# Fitting an antibody to a DUF2750 protein

The chemical problem at this site is that greasy and charged side chains sit close together. The target, a DUF2750 domain-containing protein from Bacteroidota, presents leucine, methionine and phenylalanine among lysines and acidic residues. A binder has to cover the nonpolar surface without burying a charge that has no partner.

Every structure and binding change described here is a computer prediction, not an experimental observation.

Target sequence: MTHKVPFEDRLAHFISEVSQHKEIWLLQADSGMFAMLEDDNDQSYLPVWALESEAGDAISGDWLDYAPEKMDLREFNQWMHELDEDGILIGVSPDENGKVLPFKGEVLRKMLEIAVRNE

Starting antibody Fv: VH: QVQLVESGGGVVQPGRSLRLSCAASGFTFSDYNMHWVRQAPGKGLEWVAVMSYDGSKEDYVDSVKGRFTISRDNSKNTLYLQMNRLRAEDTAVYYCARLDSPFRARDSDEYDGGLDVWGQGTTVTVSS VL: DIQMTQSPSSLSASVGDRVTITCRASQGILIFLGWYQQKPGKAPKRLIYALDDLDSGVPSRFSGSGSGTEFTLTISSVQPEDFVTYYCLQYFSTPFTFGGGTKVEIK

The two are predicted to dock like this:
């Protein structure tokens, strides 16, 4: 991401692309481990991207051994329930500084369900 | 207990200035974006301004841009609204409000709750 | 800027009636829609956030519904304390904008 984009535009972009393509992109290591972020308060985030290219552009530093991994939206919605039980937030569209748009999985699922219904 | 208390309202002539304050208590003030909302007598609610949790960004409704300045002092848990070149149409009750969804995830389970905590309001009357 | 058109501006109801208040956004706002109650001389109080989530302590007779541009507050059985004014708020993007308000009056 070469330019700073407002919060609402990043979120609207994510929701639009995911609702259209019915897929989410993550970063996954050969071990099967998904990339995770942790803030200064020990809060864990699962980073997600709307597009393969966006996930690919995020590969740097600690994530050099990771690759973009697609997950269909139905599977991701089920996983978000488990993440909520574990207290892990969804980190939507990390920026170049690792700042995310944080959501509980249930909140993100609600937005995606409404967006899918309106297509 | 979470509380916001506004002060600094009064009666002033057009063209004069006032500074409003909003004292916060019962929560970590520096985690939250803070807002001003006003209500003219007998009218609806109008959003006025926001100050980001860290003081780095602000935005205003068009009718007050260039005249009003929002600011915060996180060491004093206080939000401010400097109102210059006041006009009769600025006459309103001014409310301080907290955005429930902190920009950074912290001790809150809810990220997109809207304006959850409001002060009692302070009245600004601009008249000759 | 996002405009919020709230209707009706006022309505009359009897205790026990079902009341429906509508807001329409000039563009999509996802789920970033709240409903607020305001009693005379008091600050607004949040009833509903995130389109349909009930705030703590709000009676279950209140509910929210809708989709990206059209939203509804429903009071399933209006009680005496509900004859006050209601506002919707979009908080998707600044400037945040309120609907014009709906005054619910006793018939």
């Amino acid at each position: 991401m070469t330019h700073k984009v407002p919060f609402e535009d990043r979120l609207a972009h994510f929701i639009s692309e995911v609702s259209q393509h019915k897929e989410i992109w993550l970063l996954q290591a050969d071990s099967g481990m998904f990339a995770m972020l942790e803030d200064d308060n020990d809060q864990s985030y699962l980073p997600v991207w709307a597009l393969e290219s966006e996930a690919g552009d995020a590969i740097s530093g600690d994530w050099l051994d990771y690759a973009p991994e697609k997950m269909d939206l139905r599977e991701f919605n089920q996983w978000m329930h488990e993440l909520d039980e574990d207290g892990i937030l969804i980190g939507v569209s990390p920026d170049e500084n690792g700042k995310v748009l944080p959501f509980k999985g249930e909140v993100l699922r609600k937005m995606l369900e409404i967006a899918v219904r309106n297509e | 207990q979470v509380q916001l208390v506004e002060s600094g309202g009064g009666v002033v002539q057009p063209g004069r200035s006032l500074r409003l304050s909003c004292a916060a208590s019962g929560f970590t003030f520096s985690d939250y974006n803070m807002h001003w909302v006003r209500q003219a007598p007998g009218k609806g609610l109008e959003w006025v301004a926001v100050m980001s949790y860290d003081g780095s960004k602000e935005d205003y409704v068009d009718s007050v841009k260039g005249r009003f300045t929002i600011s915060r002092d996180n060491s004093k848990n206080t939000l401010y609204l400097q109102m210059n070149r006041l006009r009769a149409e600025d006459t309103a009750v001014y409310y301080c409000a907290r955005l429930d969804s902190p920009f950074r995830a912290r001790d809150s389970d809810e990220y997109d709750g809207g304006l959850d905590v409001w002060g009692q309001g302070t009245t600004v009357t601009v008249s000759s | 800027d996002i405009q919020m058109t709230q209707s009706p501006s006022s309505l009359s109801a009897s205790v026990g009636d079902r009341v429906t208040i509508t807001c329409r956004a000039s563009q999509g706002i996802l789920i970033f829609l709240g409903w607020y109650q305001q009693k005379p001389g008091k600050a607004p109080k949040r009833l509903i956030y995130a389109l349909d989530d009930l705030d703590s302590g709000v009676p279950s007779r209140f509910s929210g519904s809708g989709s990206g541009t059209e939203f509804t507050l429903t009071i399933s059985s209006v009680q005496p304390e509900d004859f006050v004014t209601y506002y919707c708020l979009q908080y998707f993007s600044t400037p945040f904008t309120f609907g014009g308000g709906t005054k619910v009056e006793i018939k």

HC and LC mark the antibody's heavy and light chains, each numbered sequentially; residues without either label belong to the target. Each mutant is built from and compared with the working design, the best so far.

## 1. What happens with LC leucine 51 to valine and LC serine 93 to tyrosine?

Result: The predicted effect is strongly negative. LC Leu51 originally grazes Ile114, while LC Ser93 rests against Glu8. Tyrosine may be too bulky there, but the mutant has no reliable binding pose in which to check. The starting antibody remains the working design.

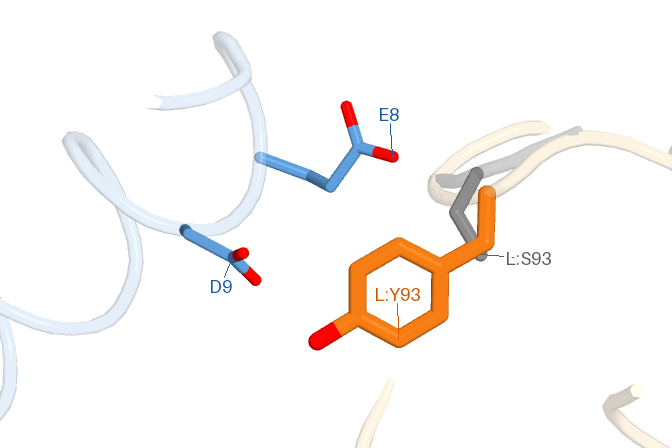
LC serine 93 to tyrosine, overlaid on the earlier pose near Glu8 and Asp9, with the old side chain gray, the new one orange and target residues blue. Only one of the repeated predictions is pictured each time, with dashes for its possible hydrogen bonds; the text counts only contacts that most of the models share.

## 2. How about HC alanine 105 to tryptophan with LC phenylalanine 92 to histidine?

Result: The pair has a large negative predicted effect. HC Ala105 lies against Tyr45, and LC Phe92 against Glu8. Tryptophan needs far more room than a methyl group, and histidine is more polar than phenylalanine. Either could explain why the mutant cannot be placed with confidence.

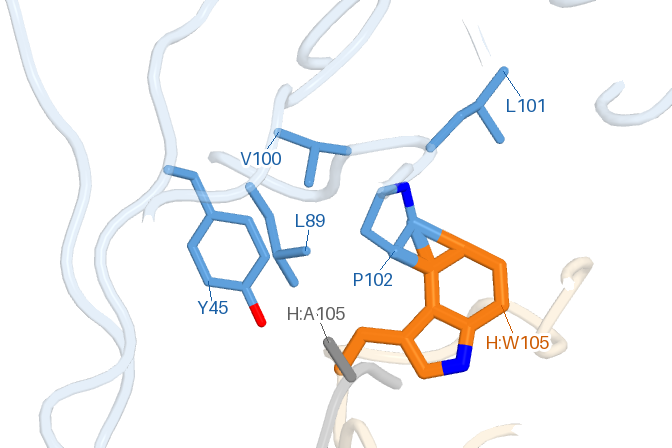
HC alanine 105 to tryptophan, with Tyr45, Leu89 and Pro102.

## 3. What comes of HC tyrosine 111 to arginine and LC phenylalanine 32 to asparagine?

Result: The predicted effect is sharply negative. HC Tyr111 normally meets the target's Phe103, and LC Phe32 covers Leu11 and Met111. Putting polar groups in place of both rings probably weakens this hydrophobic packing, though there is no dependable pose to inspect.

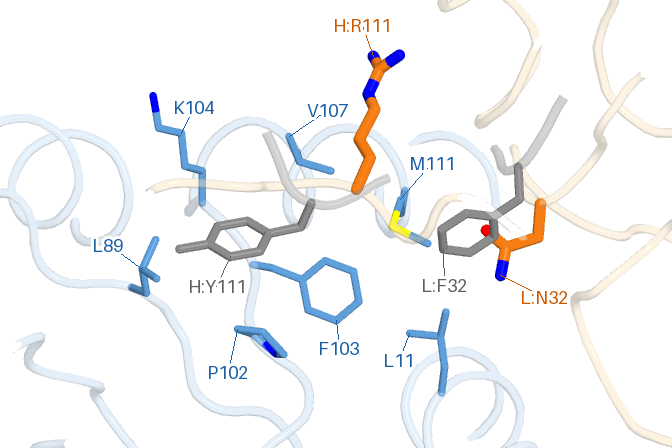
HC tyrosine 111 to arginine and LC phenylalanine 32 to asparagine, near the target's Leu11, Phe103 and Met111.

## 4. What do HC aspartate 109 to leucine and HC glutamate 110 to phenylalanine do?

Result: The predicted effect is positive. HC Glu110 had no lasting contact, whereas HC Phe110 settles against Phe7 and Leu11. HC Asp109 only brushed Lys104, and the leucine finds no stable partner.

As the pose shifts, HC Phe103 reaches Leu89 and LC Leu30 leaves Met111. Covering nonpolar surface with a ring is a plausible source of the gain, although removing the acids may also matter. Both mutations enter the working design.

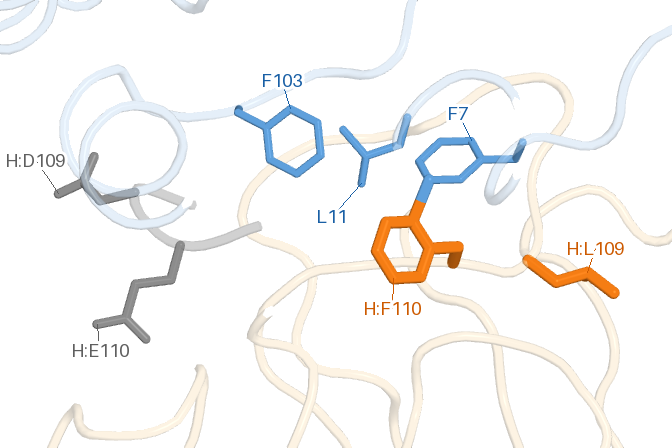
HC glutamate 110 to phenylalanine and HC aspartate 109 to leucine, with the old binder overlaid on the new pose near the target's Phe7, Leu11 and Phe103.

## 5. What follows from HC phenylalanine 110 to leucine and LC aspartate 53 to threonine?

Result: This mutant's predicted effect is strongly negative. HC Leu110 touches Pro102 instead of Phe7 and Leu11. LC Thr53 hydrogen-bonds to Lys110, where the aspartate formed a salt bridge. Losing either the broad ring or the charge pairing could be costly, and the working design keeps both.

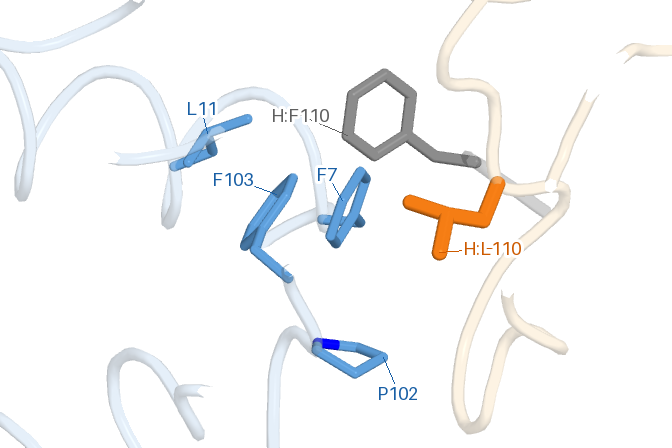
HC phenylalanine 110 to leucine, among the target's Phe7, Leu11, Pro102 and Phe103.

## 6. How does HC leucine 109 to glutamate fare with HC tyrosine 111 to arginine?

Result: Together they have a positive predicted effect. Neither old side chain holds a steady contact in the working design. Both new ones lie against Phe7, and HC Arg111 forms a salt bridge with Glu8. Their methylene groups can cover a ring while leaving their charged tips free, which may suit this mixed surface.

The pose moves again. HC Phe110 trades Phe7 and Leu11 for Leu89 and Pro102, HC Phe103 gains Asp84 and Gly87, and HC Pro102 meets Lys104. The same arginine appeared in mutant 3, so its surroundings or companion mutation evidently matter. This becomes the working design.

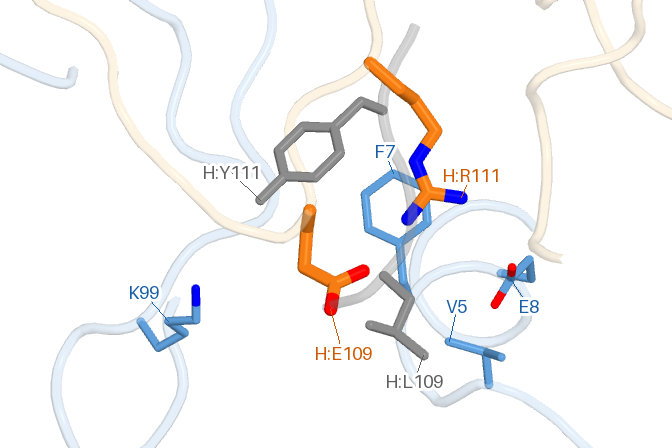
HC tyrosine 111 to arginine and HC leucine 109 to glutamate, with Phe7, Glu8 and Lys99.

## 7. What about HC aspartate 107 to leucine and HC serine 108 to alanine?

Result: A large negative effect is predicted. HC Asp107 pairs with Lys99 and touches Pro102; leucine instead sits against Asp39 and makes a backbone hydrogen bond with Val100. HC Ser108 skimmed Lys99, while alanine meets Tyr45 and Pro102. These contacts apparently cannot make up for the lost salt bridge and a shift that pulls HC Phe103 off Asp84 and Gly87.

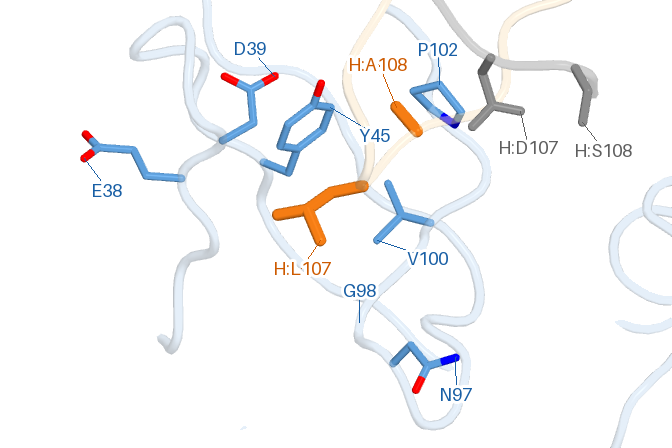
HC aspartate 107 to leucine and HC serine 108 to alanine, with the old binder overlaid on the new pose near Asp39, Tyr45, Val100 and Pro102.

## 8. What changes with HC phenylalanine 103 to leucine and LC aspartate 53 to glutamate?

Result: The predicted effect is negative. HC Leu103 keeps the ring's contacts with Gly87, Leu89 and Lys104 but exchanges Asp84 for Gln43. LC Glu53 preserves the salt bridge to Lys110, yet the longer acid comes close to Glu106 and may be repelled. HC Arg106 also loses its salt bridge with Asp40.

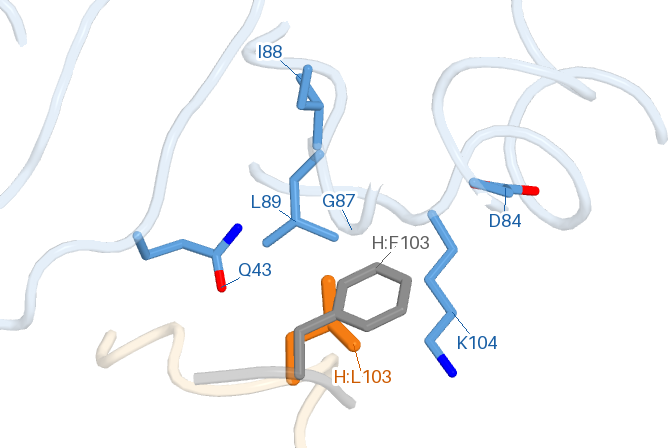
HC phenylalanine 103 to leucine, with Gln43, Asp84, Gly87, Leu89 and Lys104.

## 9. Where do HC serine 108 to alanine and HC aspartate 112 to tyrosine lead?

Result: Their predicted effect is negative. HC Asp112 nestles against the target's Phe103 and Val107 and hydrogen-bonds to the Lys104 backbone. Tyrosine retains only Val107, and HC Ala108 loses the serine's faint touch on Lys99. A short hydrogen-bond acceptor seems to fit HC 112 better than a large ring.

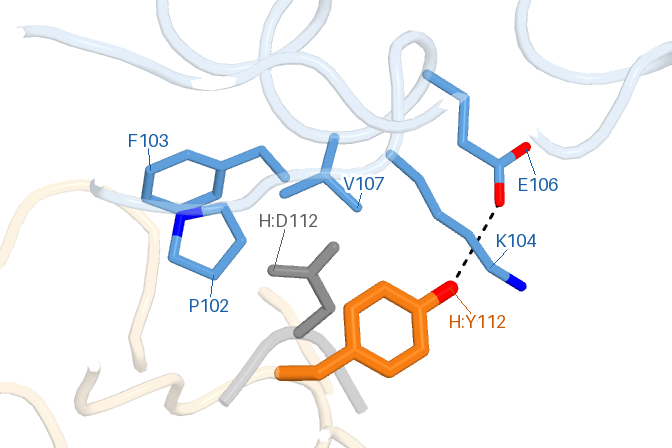
HC aspartate 112 to tyrosine, beside the target's Phe103, Lys104 and Val107.

## 10. What is the effect of HC glutamate 109 to histidine and HC phenylalanine 110 to tryptophan?

Result: It is predicted to be strongly negative. HC His109 gives up the glutamate's contact with Phe7. HC Trp110 keeps Pro102 but swaps Leu89 for the target's Phe103. The larger ring may displace the loop, since the pose shifts and HC Phe103 leaves Asp84 and Gly87. A new hydrogen bond from LC Ser67 to Asn118 does not rescue the mutant.

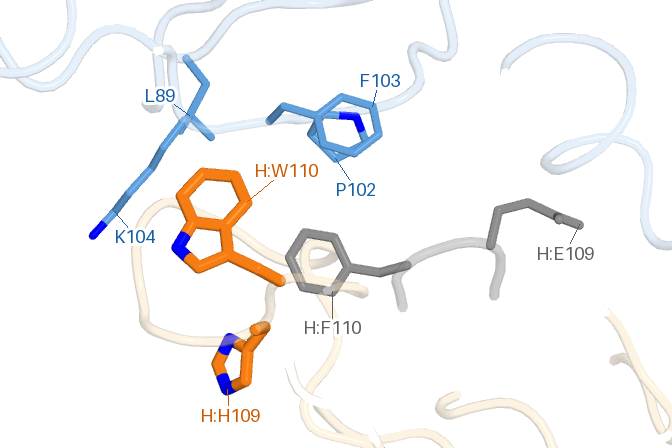
HC phenylalanine 110 to tryptophan and HC glutamate 109 to histidine, with the old binder overlaid on the new pose near the target's Leu89, Pro102 and Phe103.

## 11. What happens with HC arginine 106 to proline and HC serine 108 to alanine?

Result: The prediction is a negative effect. HC Arg106 forms a salt bridge with Asp40 and a hydrogen bond with Asn41. Proline can supply neither and merely grazes Asp39, while HC Ala108 brushes Pro102 rather than Lys99. This acidic target loop probably favors a positive partner, and proline may also constrain the antibody's backbone.

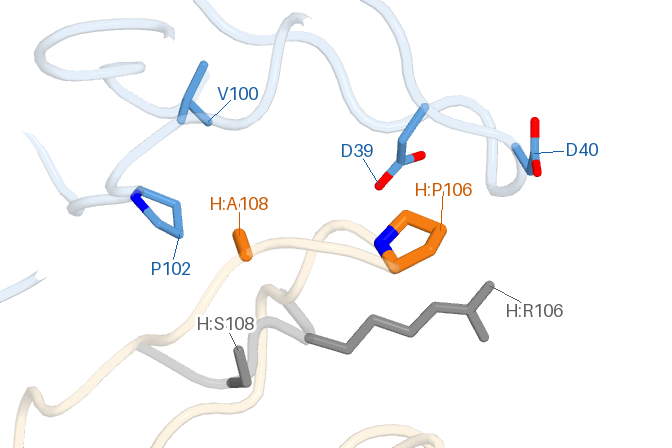
HC arginine 106 to proline and HC serine 108 to alanine, with the old binder overlaid on the new pose near Asp39, Asp40 and Pro102.

## 12. How does HC serine 108 to alanine combine with LC leucine 51 to methionine?

Result: The predicted effect is negative, and large. LC Met51 lies against Lys110 and Ile114, improving on leucine's glancing contact, while HC Ala108 has no steady partner. However, HC Phe103 loses Asp84 and Gly87, and HC Arg104 loses its backbone hydrogen bond to Asn41. Contacts at the mutated positions do not explain so large a drop.

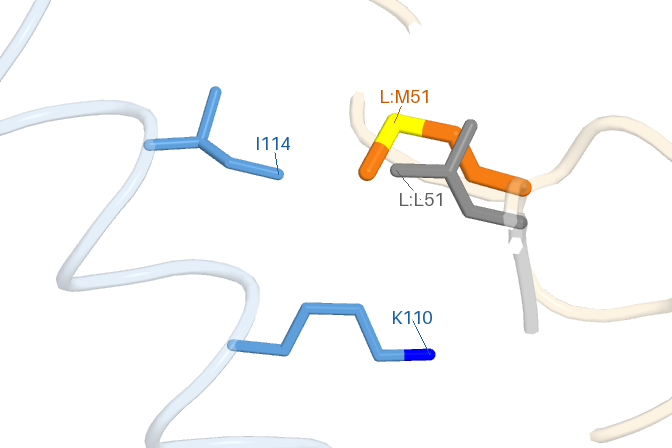
LC leucine 51 to methionine, next to Lys110 and Ile114.

## 13. What do HC phenylalanine 103 to asparagine and HC serine 108 to methionine bring?

Result: They bring a negative predicted effect. HC Met108 spreads across Tyr45, Lys99, Val100 and Pro102, well beyond serine's reach. But HC Asn103 holds only Leu89, surrendering Asp84, Gly87 and Lys104, and HC Arg104 loses its backbone bonds to Asn41 and Gln43. A small amide is probably a poor substitute for the ring's broad face.

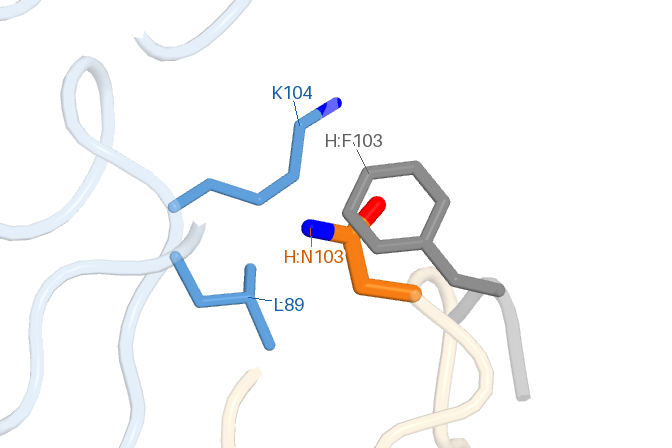
HC phenylalanine 103 to asparagine, with the old binder overlaid on the new pose near Leu89 and Lys104.

## 14. How about HC glutamate 109 to tyrosine and LC aspartate 53 to isoleucine?

Result: The predicted effect is heavily negative. The mutations remove the glutamate lying on Phe7 and an aspartate paired with Lys110. Isoleucine cannot complement a lysine's charge, which may contribute, but no trustworthy pose emerges to show the cause.

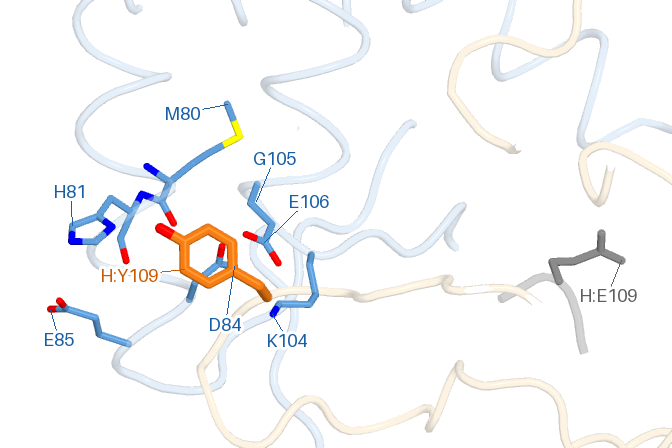
HC glutamate 109 to tyrosine, overlaid on the earlier pose near Asp84, Lys104 and Glu106.

## 15. What comes of HC arginine 104 to phenylalanine and LC isoleucine 31 to valine?

Result: Here the predicted effect is strongly negative. The backbone of HC Arg104 hydrogen-bonds to Asn41 and Gln43, whereas phenylalanine only skims Asp39 and Tyr45. LC Val31 keeps Lys110 and Met111 but loses isoleucine's contact with Val107. The pose shifts too, suggesting that a side-chain swap can disturb even bonds made by the backbone.

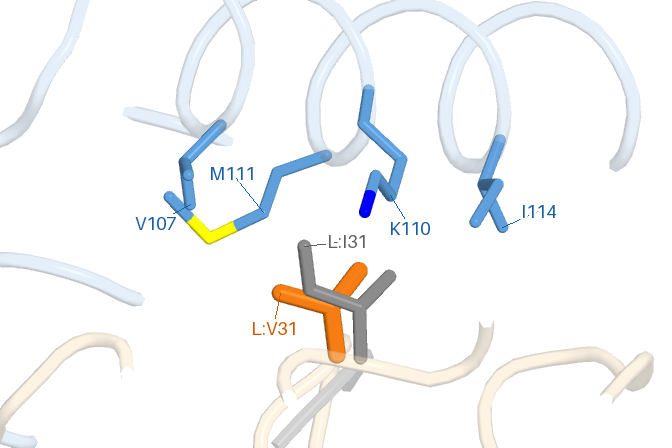
LC isoleucine 31 to valine, with Val107, Lys110 and Met111.

## 16. What follows from HC aspartate 107 to arginine and HC phenylalanine 110 to leucine?

Result: The pair is predicted to have a large negative effect. Arginine reverses the charge that paired with Lys99, and leucine replaces the ring resting on Leu89 and Pro102. Repulsion and poorer packing are both plausible, but the mutant's pose is too uncertain to tell.

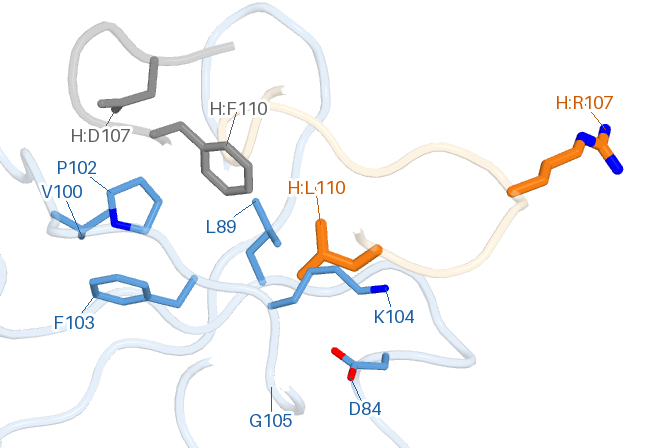
HC phenylalanine 110 to leucine and HC aspartate 107 to arginine, overlaid on the earlier pose near Leu89, Val100 and Pro102.

## The final design

Mutant 6 is the best overall. It differs from the start by HC aspartate 109 to glutamate, HC glutamate 110 to phenylalanine and HC tyrosine 111 to arginine. Their combined predicted effect is strongly positive, though confidence in the modelled interface is only moderate.

Final sequence: VH: QVQLVESGGGVVQPGRSLRLSCAASGFTFSDYNMHWVRQAPGKGLEWVAVMSYDGSKEDYVDSVKGRFTISRDNSKNTLYLQMNRLRAEDTAVYYCARLDSPFRARDSEFRDGGLDVWGQGTTVTVSS VL: DIQMTQSPSSLSASVGDRVTITCRASQGILIFLGWYQQKPGKAPKRLIYALDDLDSGVPSRFSGSGSGTEFTLTISSVQPEDFVTYYCLQYFSTPFTFGGGTKVEIK

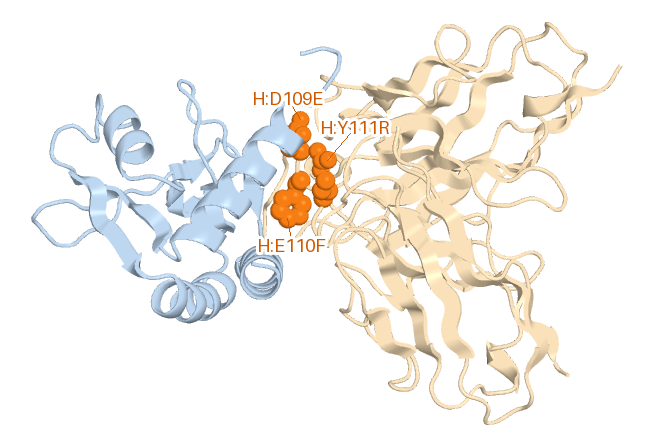
The final complex, with the target pale blue, the antibody pale orange and side chains that differ from the start as orange spheres.

## What this target wants

Because the mutations came in pairs, preferences at individual positions are inferences. The predictions favor a third heavy-chain binding loop that mixes rings with charges. Phenylalanine suits HC 103 and HC 110, on either side of Leu89. HC Arg106, HC Asp107 and HC Arg111 complement Asp40, Lys99 and Glu8, respectively. HC Glu109 lies on Phe7, HC Asp112 bonds to the Lys104 backbone, and the backbone of HC Arg104 and HC Ala105 holds the Asn41–Gln43 stretch.

On the light chain, the predictions favor keeping hydrophobic LC Leu30, LC Ile31 and LC Phe32 around Met111, short acids at LC 52 and LC 53 beside Lys110, and LC Phe92 and LC Ser93 against Glu8.

They disfavor removing or reversing paired charges, shrinking either heavy-chain phenylalanine, and putting bulkier rings at HC 105, HC 110 or HC 112. Extra contact at one position is also a poor bargain in these predictions when HC Phe103 or the nearby backbone bonds come loose.